Side-chain replacements in a nanobody directed at a CopC domain-containing protein

The target is a CopC domain-containing protein with the sequence: MKIKTILLGGLTVLFSTFASLAHSPMKSTSPENEAMLDAEPEMLHLNFAKPARVLKVVMTHSTADASHETRVEIPTKDAVEEMHLTPEFMGEGTYKVEWRALGEDGHVIKGDFTFDVAG

The starting binder is a nanobody (VHH), numbered sequentially along its chain: QLQLVETGGGLVKPGGSLRLSCVVSGFPVGLAIFAWVRQAPGKELEWVSSIADSYGAIYYEDSVKGRFTISTDNAKNTLYLQMSSLKPEDTAVYYCARADIDIIAMQYWGQGTQVTVSS

Predicted structure:
Amino acid sequence: MKIKTILLGGLTVLFSTFASLAHSPMKSTSPENEAMLDAEPEMLHLNFAKPARVLKVVMTHSTADASHETRVEIPTKDAVEEMHLTPEFMGEGTYKVEWRALGEDGHVIKGDFTFDVAG
Amino acid sequence: QLQLVETGGGLVKPGGSLRLSCVVSGFPVGLAIFAWVRQAPGKELEWVSSIADSYGAIYYEDSVKGRFTISTDNAKNTLYLQMSSLKPEDTAVYYCARADIDIIAMQYWGQGTQVTVSS
Repeated sequence: MKIKTILLGGLTVLFSTFASLAHSPMKSTSPENEAMLDAEPEMLHLNFAKPARVLKVVMTHSTADASHETRVEIPTKDAVEEMHLTPEFMGEGTYKVEWRALGEDGHVIKGDFTFDVAG
Repeated sequence: QLQLVETGGGLVKPGGSLRLSCVVSGFPVGLAIFAWVRQAPGKELEWVSSIADSYGAIYYEDSVKGRFTISTDNAKNTLYLQMSSLKPEDTAVYYCARADIDIIAMQYWGQGTQVTVSS
């Protein structure tokens, strides 16, 4: 009973909520969301609408039989407009990439995208 | 186990200064995003400032820029808010909190310290 977690009354202080609703924080990605690829991509490219500091990127690879999460290494803690990531891809299947970042105003922003790699 | 304990509140005249301290137990203060959040009487919670020390990033709400300074001391595992040029509008209970970037909320809170700015 020494840890106190206070979630205040129906108003969770979600620093990124209004920013996400007004403007997309992600200008584009490569692979494009919902892309269907014949082969593994060379890399992931995150292209932010405004400079952001990437906090976390998780890539989930799923097949009919299994799924595997990879926490993708982040090459810099600086605010950037674009980031190139080179995780190990695991062949055919569905990939989901989930990311978190600090926006220019200090609020945490989030997004995700998916792509498929065919056998 | 994570604990956050605020101290340093009190009664101060307009134009005065106070330093708030938040002693963090159970987690290194430099490895997460910490914030000061305040609640004035009859008002909603208001974010004041955040620090992501390992990213070299500090953020302030517009009304406190130039008057308040957030900082950490890793040797004491303590978060600070140096407040100067205090105004009656700064009267509030001040909380320190640690962000959870997965749920995008302040998940762990101290019990707060009262700051009263009054002639």

All structures and binding changes described here are computational predictions, not measurements.

The A52L variant, altered in CDR2, is expected to bind more weakly than the starting nanobody, which serves as the reference until a design surpasses it. Binder Ala52 only grazes target Leu102, and with leucine in its place the nanobody cannot be positioned reliably on the target. So marginal a contact does not explain the decline.

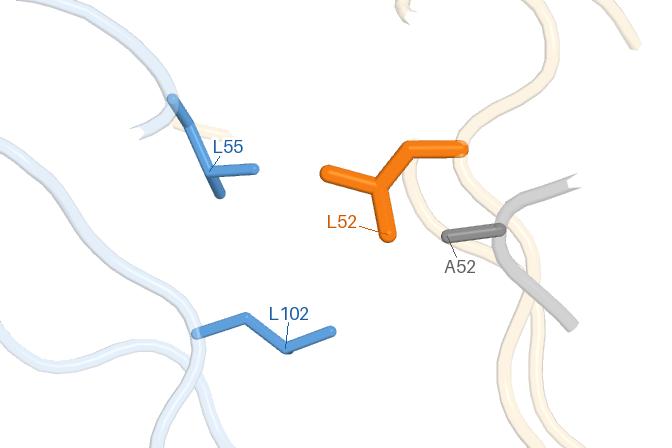
A52L beside target Leu55 and Leu102, with the old side chain gray, the new one orange and target residues blue, as in every close-up. The close-ups each come from a single predicted structure, whose polar contacts are dashed; only those that persist from model to model count as bonds in the text.

For D102H with I103F, both in CDR3, the predicted affinity declines from the reference. Binder Asp102 forms a salt bridge with target Lys56 and a backbone hydrogen bond to target Arg100, whereas binder Ile103 has no stable partner. The variant's binding mode is uncertain. Loss of the negative charge is a plausible cause, although the two replacements cannot be separated.

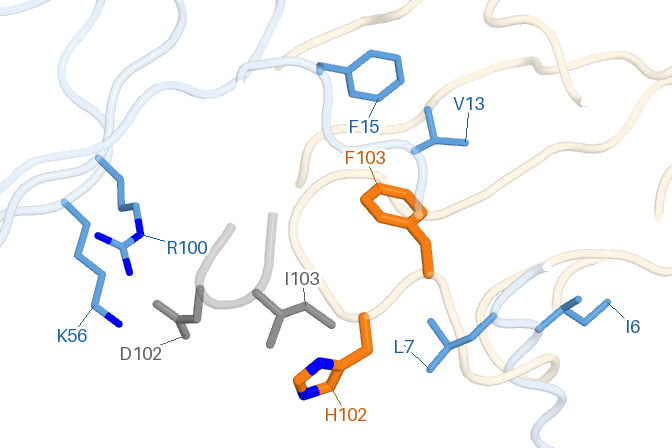
D102H and I103F laid onto the reference pose, with target Ile6, Leu7, Val13, Phe15, Lys56 and Arg100.

If we introduce D102E and I104D together, we can expect looser binding. Glutamate keeps the charge that pairs with target Lys56 but holds it one methylene farther out, while aspartate removes the hydrophobic side chain resting on target Val108 and Lys110. No dependable complex emerges, and either change could be responsible.

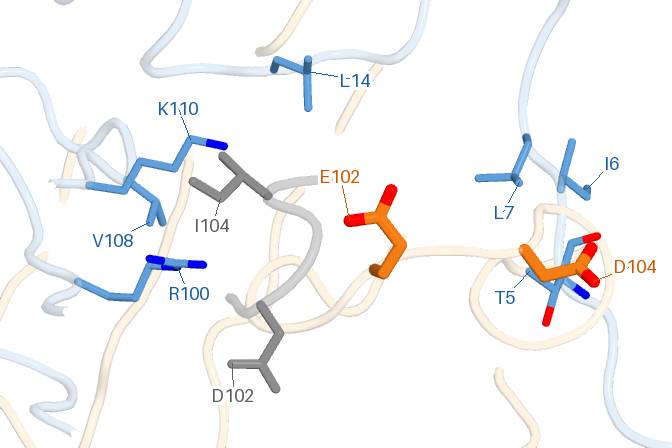
D102E and I104D superimposed on the reference pose, with target residues including Arg100, Val108 and Lys110.

In a word, the prediction for M106Y in CDR3 is worse. Binder Met106 only brushes target Ile6 and Leu7, and the tyrosine variant has no well-defined placement, so the contacts leave the reason open.

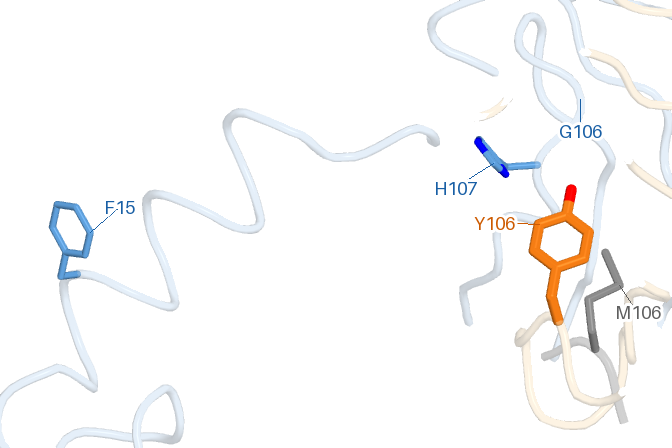
M106Y with target Phe15, Gly106 and His107.

For modelled binding, the CDR3 pair I101F and Y108R is harmful. Binder Ile101 lies against target Leu55, Lys56 and Val108 and makes a backbone hydrogen bond to target Arg100, while binder Tyr108 scarcely reaches target Lys4. A rigid ring may fit poorly where isoleucine sits, but with two changes and no reliable structure this remains conjecture.

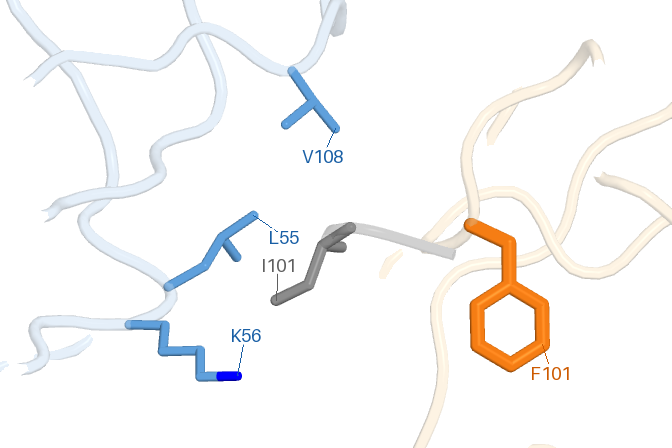
I101F laid onto the reference pose, with target Leu55, Lys56 and Val108.

The I101V variant is likewise expected to bind more weakly than the reference. Valine retains the branched, hydrophobic character of isoleucine and lacks just one carbon, yet the model no longer settles on a complex. The full reach of isoleucine seems necessary to cover target Leu55, Lys56 and Val108.

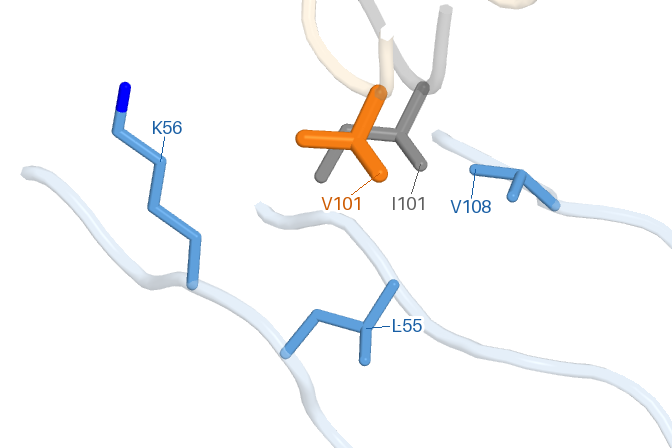
I101V among target Leu55, Lys56 and Val108.

With A99M in CDR3, the predicted affinity improves, and this design becomes the reference. Binder Ala99 has no persistent contact with the target, whereas the longer, flexible methionine reaches target Val108. Burial of more nonpolar surface probably contributes, though the nanobody also shifts its position, so the benefit need not be wholly local.

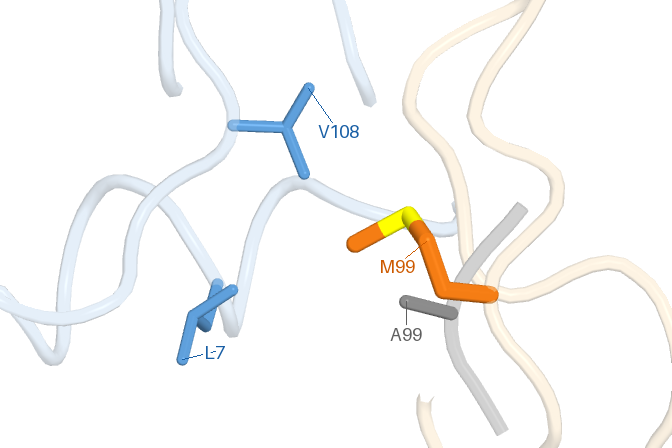
A99M with target Leu7 and Val108.

If we introduce Y59K into CDR2 of this new reference, the model predicts far looser binding. Binder Tyr59 rests against target Leu102 and the adjoining loop residues Asp105 and Gly106, and the lysine variant cannot be placed with confidence. Although lysine might in principle pair with the aspartate, a positive charge appears to be no substitute for the broad phenolic ring.

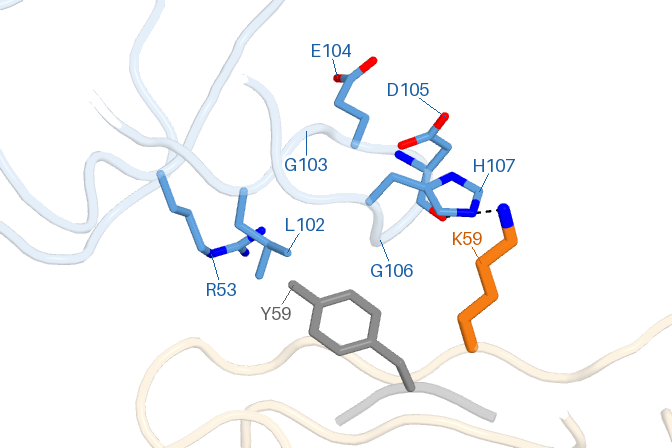
Y59K beside target Arg53 and the stretch from Leu102 to His107.

Put briefly, the forecast for I33F with D102N is much worse. Binder Ile33, in CDR1, meets target Leu55 and Leu102 in the reference, and phenylalanine may crowd them. Asparagine resembles binder Asp102 in shape but lacks the charge for a salt bridge with target Lys56. The variant gives no trustworthy complex, and the loss cannot be assigned to either replacement alone.

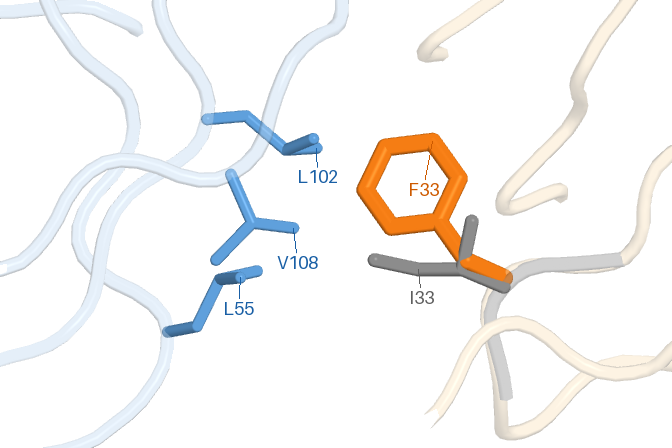
I33F superimposed on the reference pose, with target Leu55, Leu102 and Val108.

For predicted binding, A57Y in CDR2 is very damaging. The small binder Ala57 sits against target Arg53, and no clear binding mode survives its replacement. There is presumably too little room at this spot for an aromatic ring.

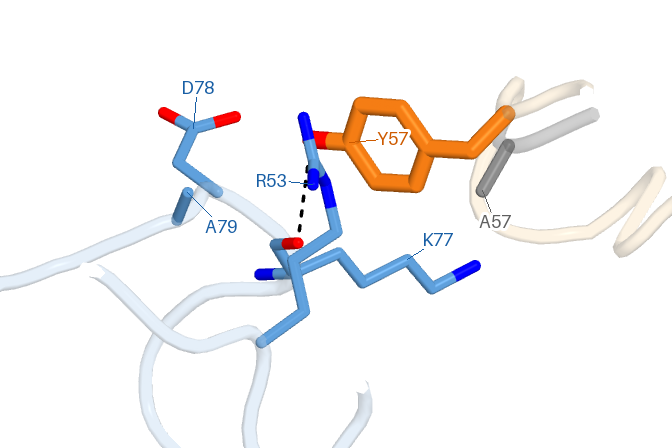
A57Y with target Arg53, Lys77, Asp78 and Ala79.

The I33A variant is expected to bind far more weakly than the reference. A lone methyl group is unlikely to span target Leu55 and Leu102 as isoleucine does, and the nanobody's placement becomes uncertain. This single replacement suggests that nonpolar contact from binder position 33 is an important support for the interface.

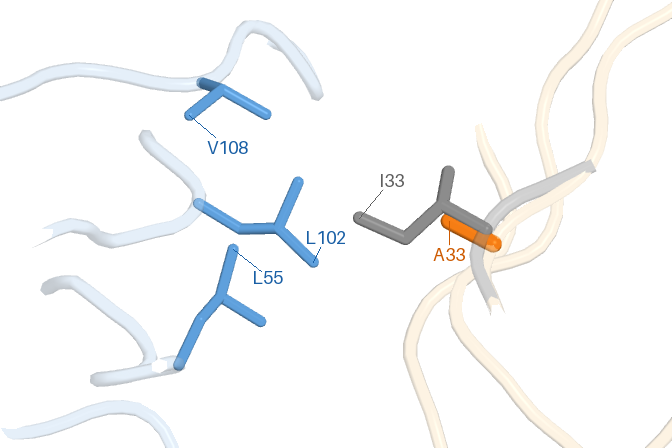
I33A laid onto the reference pose, with target Leu55, Leu102 and Val108.

For I33Y, the computed affinity also declines from the reference, though less steeply. In a shifted complex, binder Tyr33 keeps the contact with target Leu102, exchanges target Leu55 for Val108, and hydrogen-bonds to the backbone of target Gly106. The added bond apparently does not repay the altered packing, which would make isoleucine a better fit than either the smaller or the larger side chain.

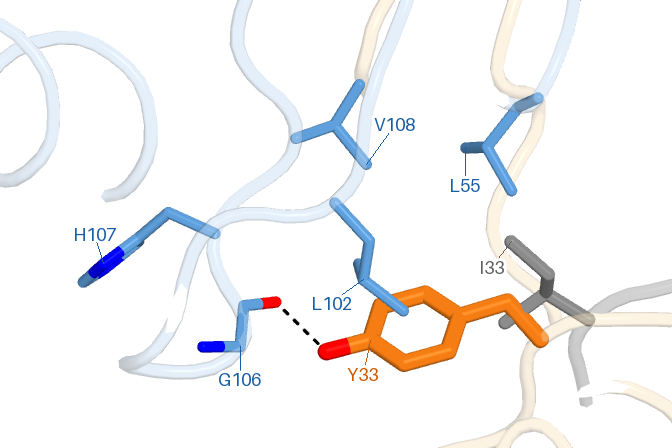
I33Y among target Leu55, Leu102, Gly106, His107 and Val108.

If we introduce Y59T, we can expect much looser binding. Threonine offers a hydroxyl group but is probably too short to cover target Leu102, Asp105 and Gly106, and the complex is left unresolved. Taken with the lysine variant, this points to the size and flat face of tyrosine as the useful features.

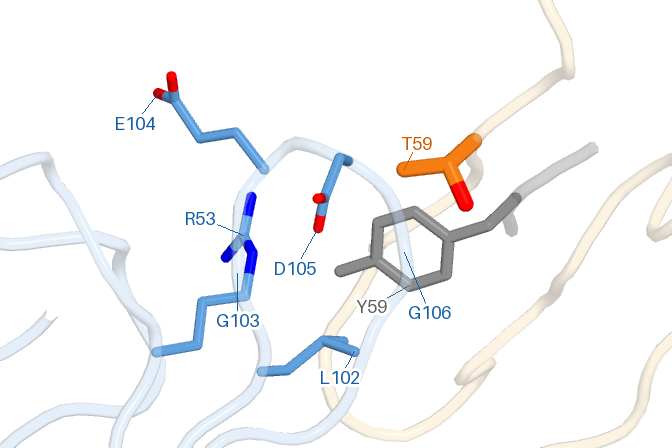
Y59T beside target Arg53 and the stretch from Leu102 to Gly106.

In a word, the prediction for A52L, now made alongside binder Met99, is better, and the design becomes the reference. Binder Leu52 lightly touches target Leu55 and Leu102, where alanine grazes only the latter. The nanobody also repositions and gains hydrogen bonds nearby: a backbone bond between binder Ser54 and target Lys77, and a bond from binder Tyr55 to the backbone of target Val54. These may matter more than the leucine's own contacts. The same replacement is unfavorable in the starting nanobody, which differs only at position 99, so its value depends on the background.

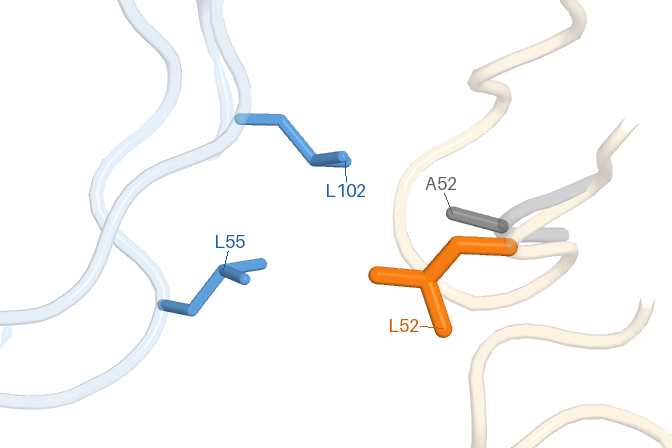
A52L in the Met99 background, with target Leu55 and Leu102.

For modelled binding, L52Y with M99V is inconsequential, and the reference keeps Leu52 and Met99. Binder Tyr52 lies more fully against target Leu55 and Leu102, but binder Val99 hardly reaches target Val108. The complex also shifts, and binder Tyr55 loses its hydrogen bond to target Val54. The gains and losses may roughly cancel.

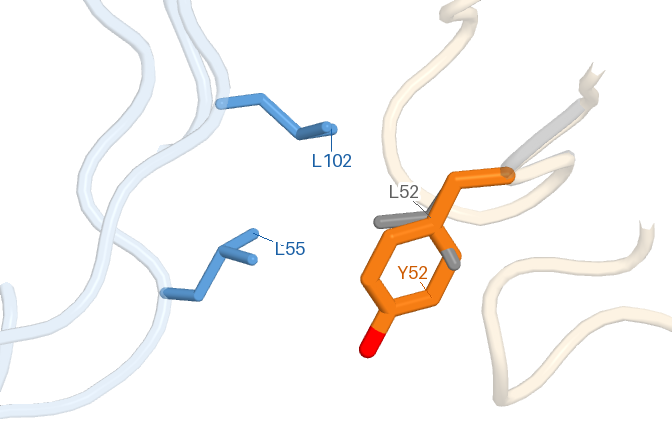
L52Y with target Leu55 and Leu102, the reference binder laid onto the variant's pose.

The variant combining Y55I and D102F is expected to bind far more weakly than the reference. Binder Tyr55 contacts target Arg53, Leu55 and Lys77, with backbone-mediated hydrogen bonds to target Arg53 and Val54. Isoleucine has neither its ring nor its hydroxyl, and phenylalanine at binder position 102 cannot form the salt bridge with target Lys56. No credible arrangement is found, perhaps because CDR2 and CDR3 each lose an anchor, but their shares are unknown.

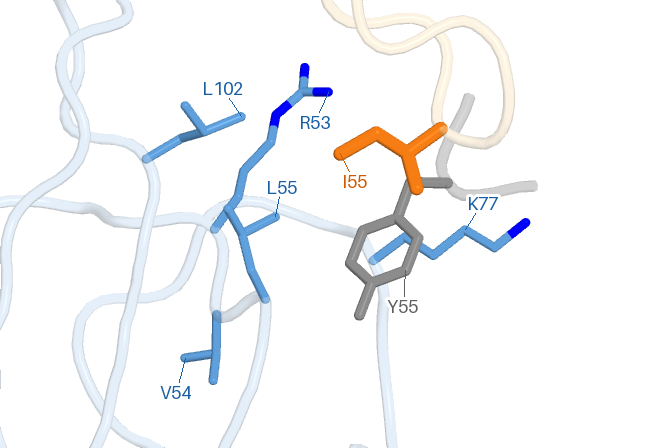
Y55I among target Arg53, Val54, Leu55, Lys77 and Leu102.

With G56A in CDR2, the predicted affinity falls sharply from the reference. Binder Gly56 only skims target Arg53, and alanine makes no lasting contact in the shifted complex. So small a contact hardly accounts for the loss. Glycine may instead permit a backbone conformation that positions the neighboring binder residues Tyr55 and Ala57.

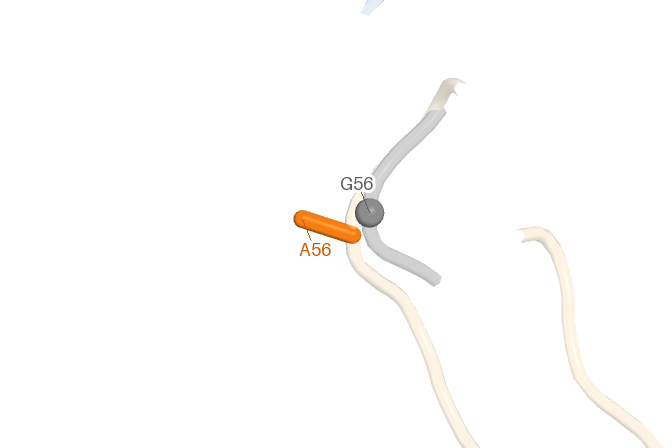
G56A, with no target residue near enough to be drawn.

If we introduce I104V and M106Y together, the model predicts tighter binding, and both are carried forward. Binder Val104 rests on target Val108 and Lys110 just as isoleucine does, and neither methionine nor tyrosine at binder position 106 holds a consistent contact. The contacts therefore do not explain the gain. M106Y alone is unfavorable in the starting nanobody, but that background differs, so neither replacement can take the credit.

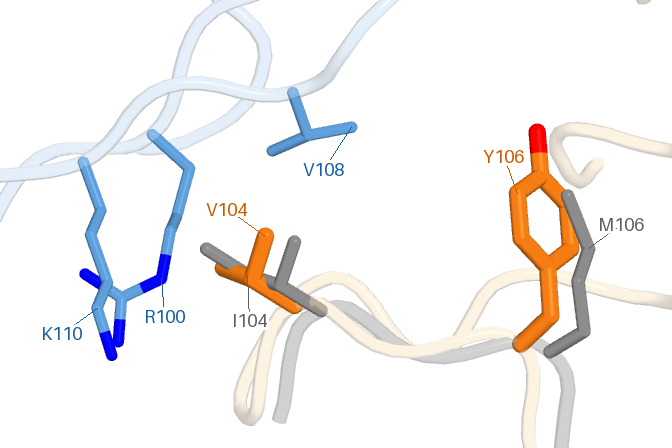
I104V and M106Y with target Arg100, Val108 and Lys110.

This design, carrying A52L, A99M, I104V and M106Y, is the best of the series. Its interface is modelled with confidence, and it is predicted to bind far better than the starting nanobody.

Its sequence is: QLQLVETGGGLVKPGGSLRLSCVVSGFPVGLAIFAWVRQAPGKELEWVSSILDSYGAIYYEDSVKGRFTISTDNAKNTLYLQMSSLKPEDTAVYYCARMDIDIVAYQYWGQGTQVTVSS

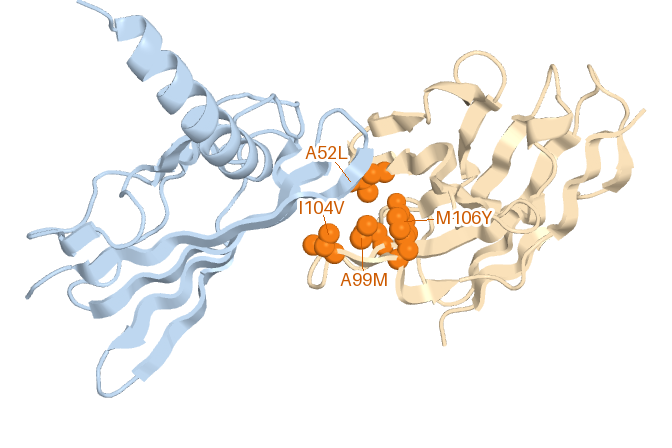
The whole final complex, with the target pale blue, the binder pale orange and the side chains that differ from the start as orange spheres.

Overall, the predictions favor a binder that covers the target's nonpolar strand residues Leu55, Leu102 and Val108 with hydrophobic side chains of suitable size. In the best design, binder Ile33 and Leu52 meet target Leu102, binder Ile101 meets target Leu55 and Lys56, and binder Met99 and Val104 meet target Val108. Isoleucine is preferred to every alternative tried at binder positions 33 and 101. Position 99 benefits from the reach of methionine, position 104 accepts isoleucine or valine, and leucine at position 52 helps once Met99 is present.

Around this patch, the predictions favor aromatic and polar anchors. Binder Tyr55 lies against target Arg53, Leu55 and Lys77 and bonds to the backbone of target Val54, beside the backbone bond between binder Ser54 and target Lys77. Binder Tyr59 covers target Leu102 and Glu104 to Gly106 and hydrogen-bonds to target Arg53, while the binder's framework Trp47 meets target His107. Binder Asp102 pairs with target Lys56 and, like binder Ile101, makes a backbone hydrogen bond to target Arg100. Every design lacking this aspartate fares worse, although each also carries a second replacement.

The changes to avoid, on these predictions, are shrinking binder Ile33 or Ile101, exchanging Tyr59 for a non-aromatic polar residue, and enlarging Gly56 or Ala57. The model prefers a binder that keeps those two CDR2 positions small, retains both tyrosines and the aspartate, and extends its nonpolar contact over the target's strands.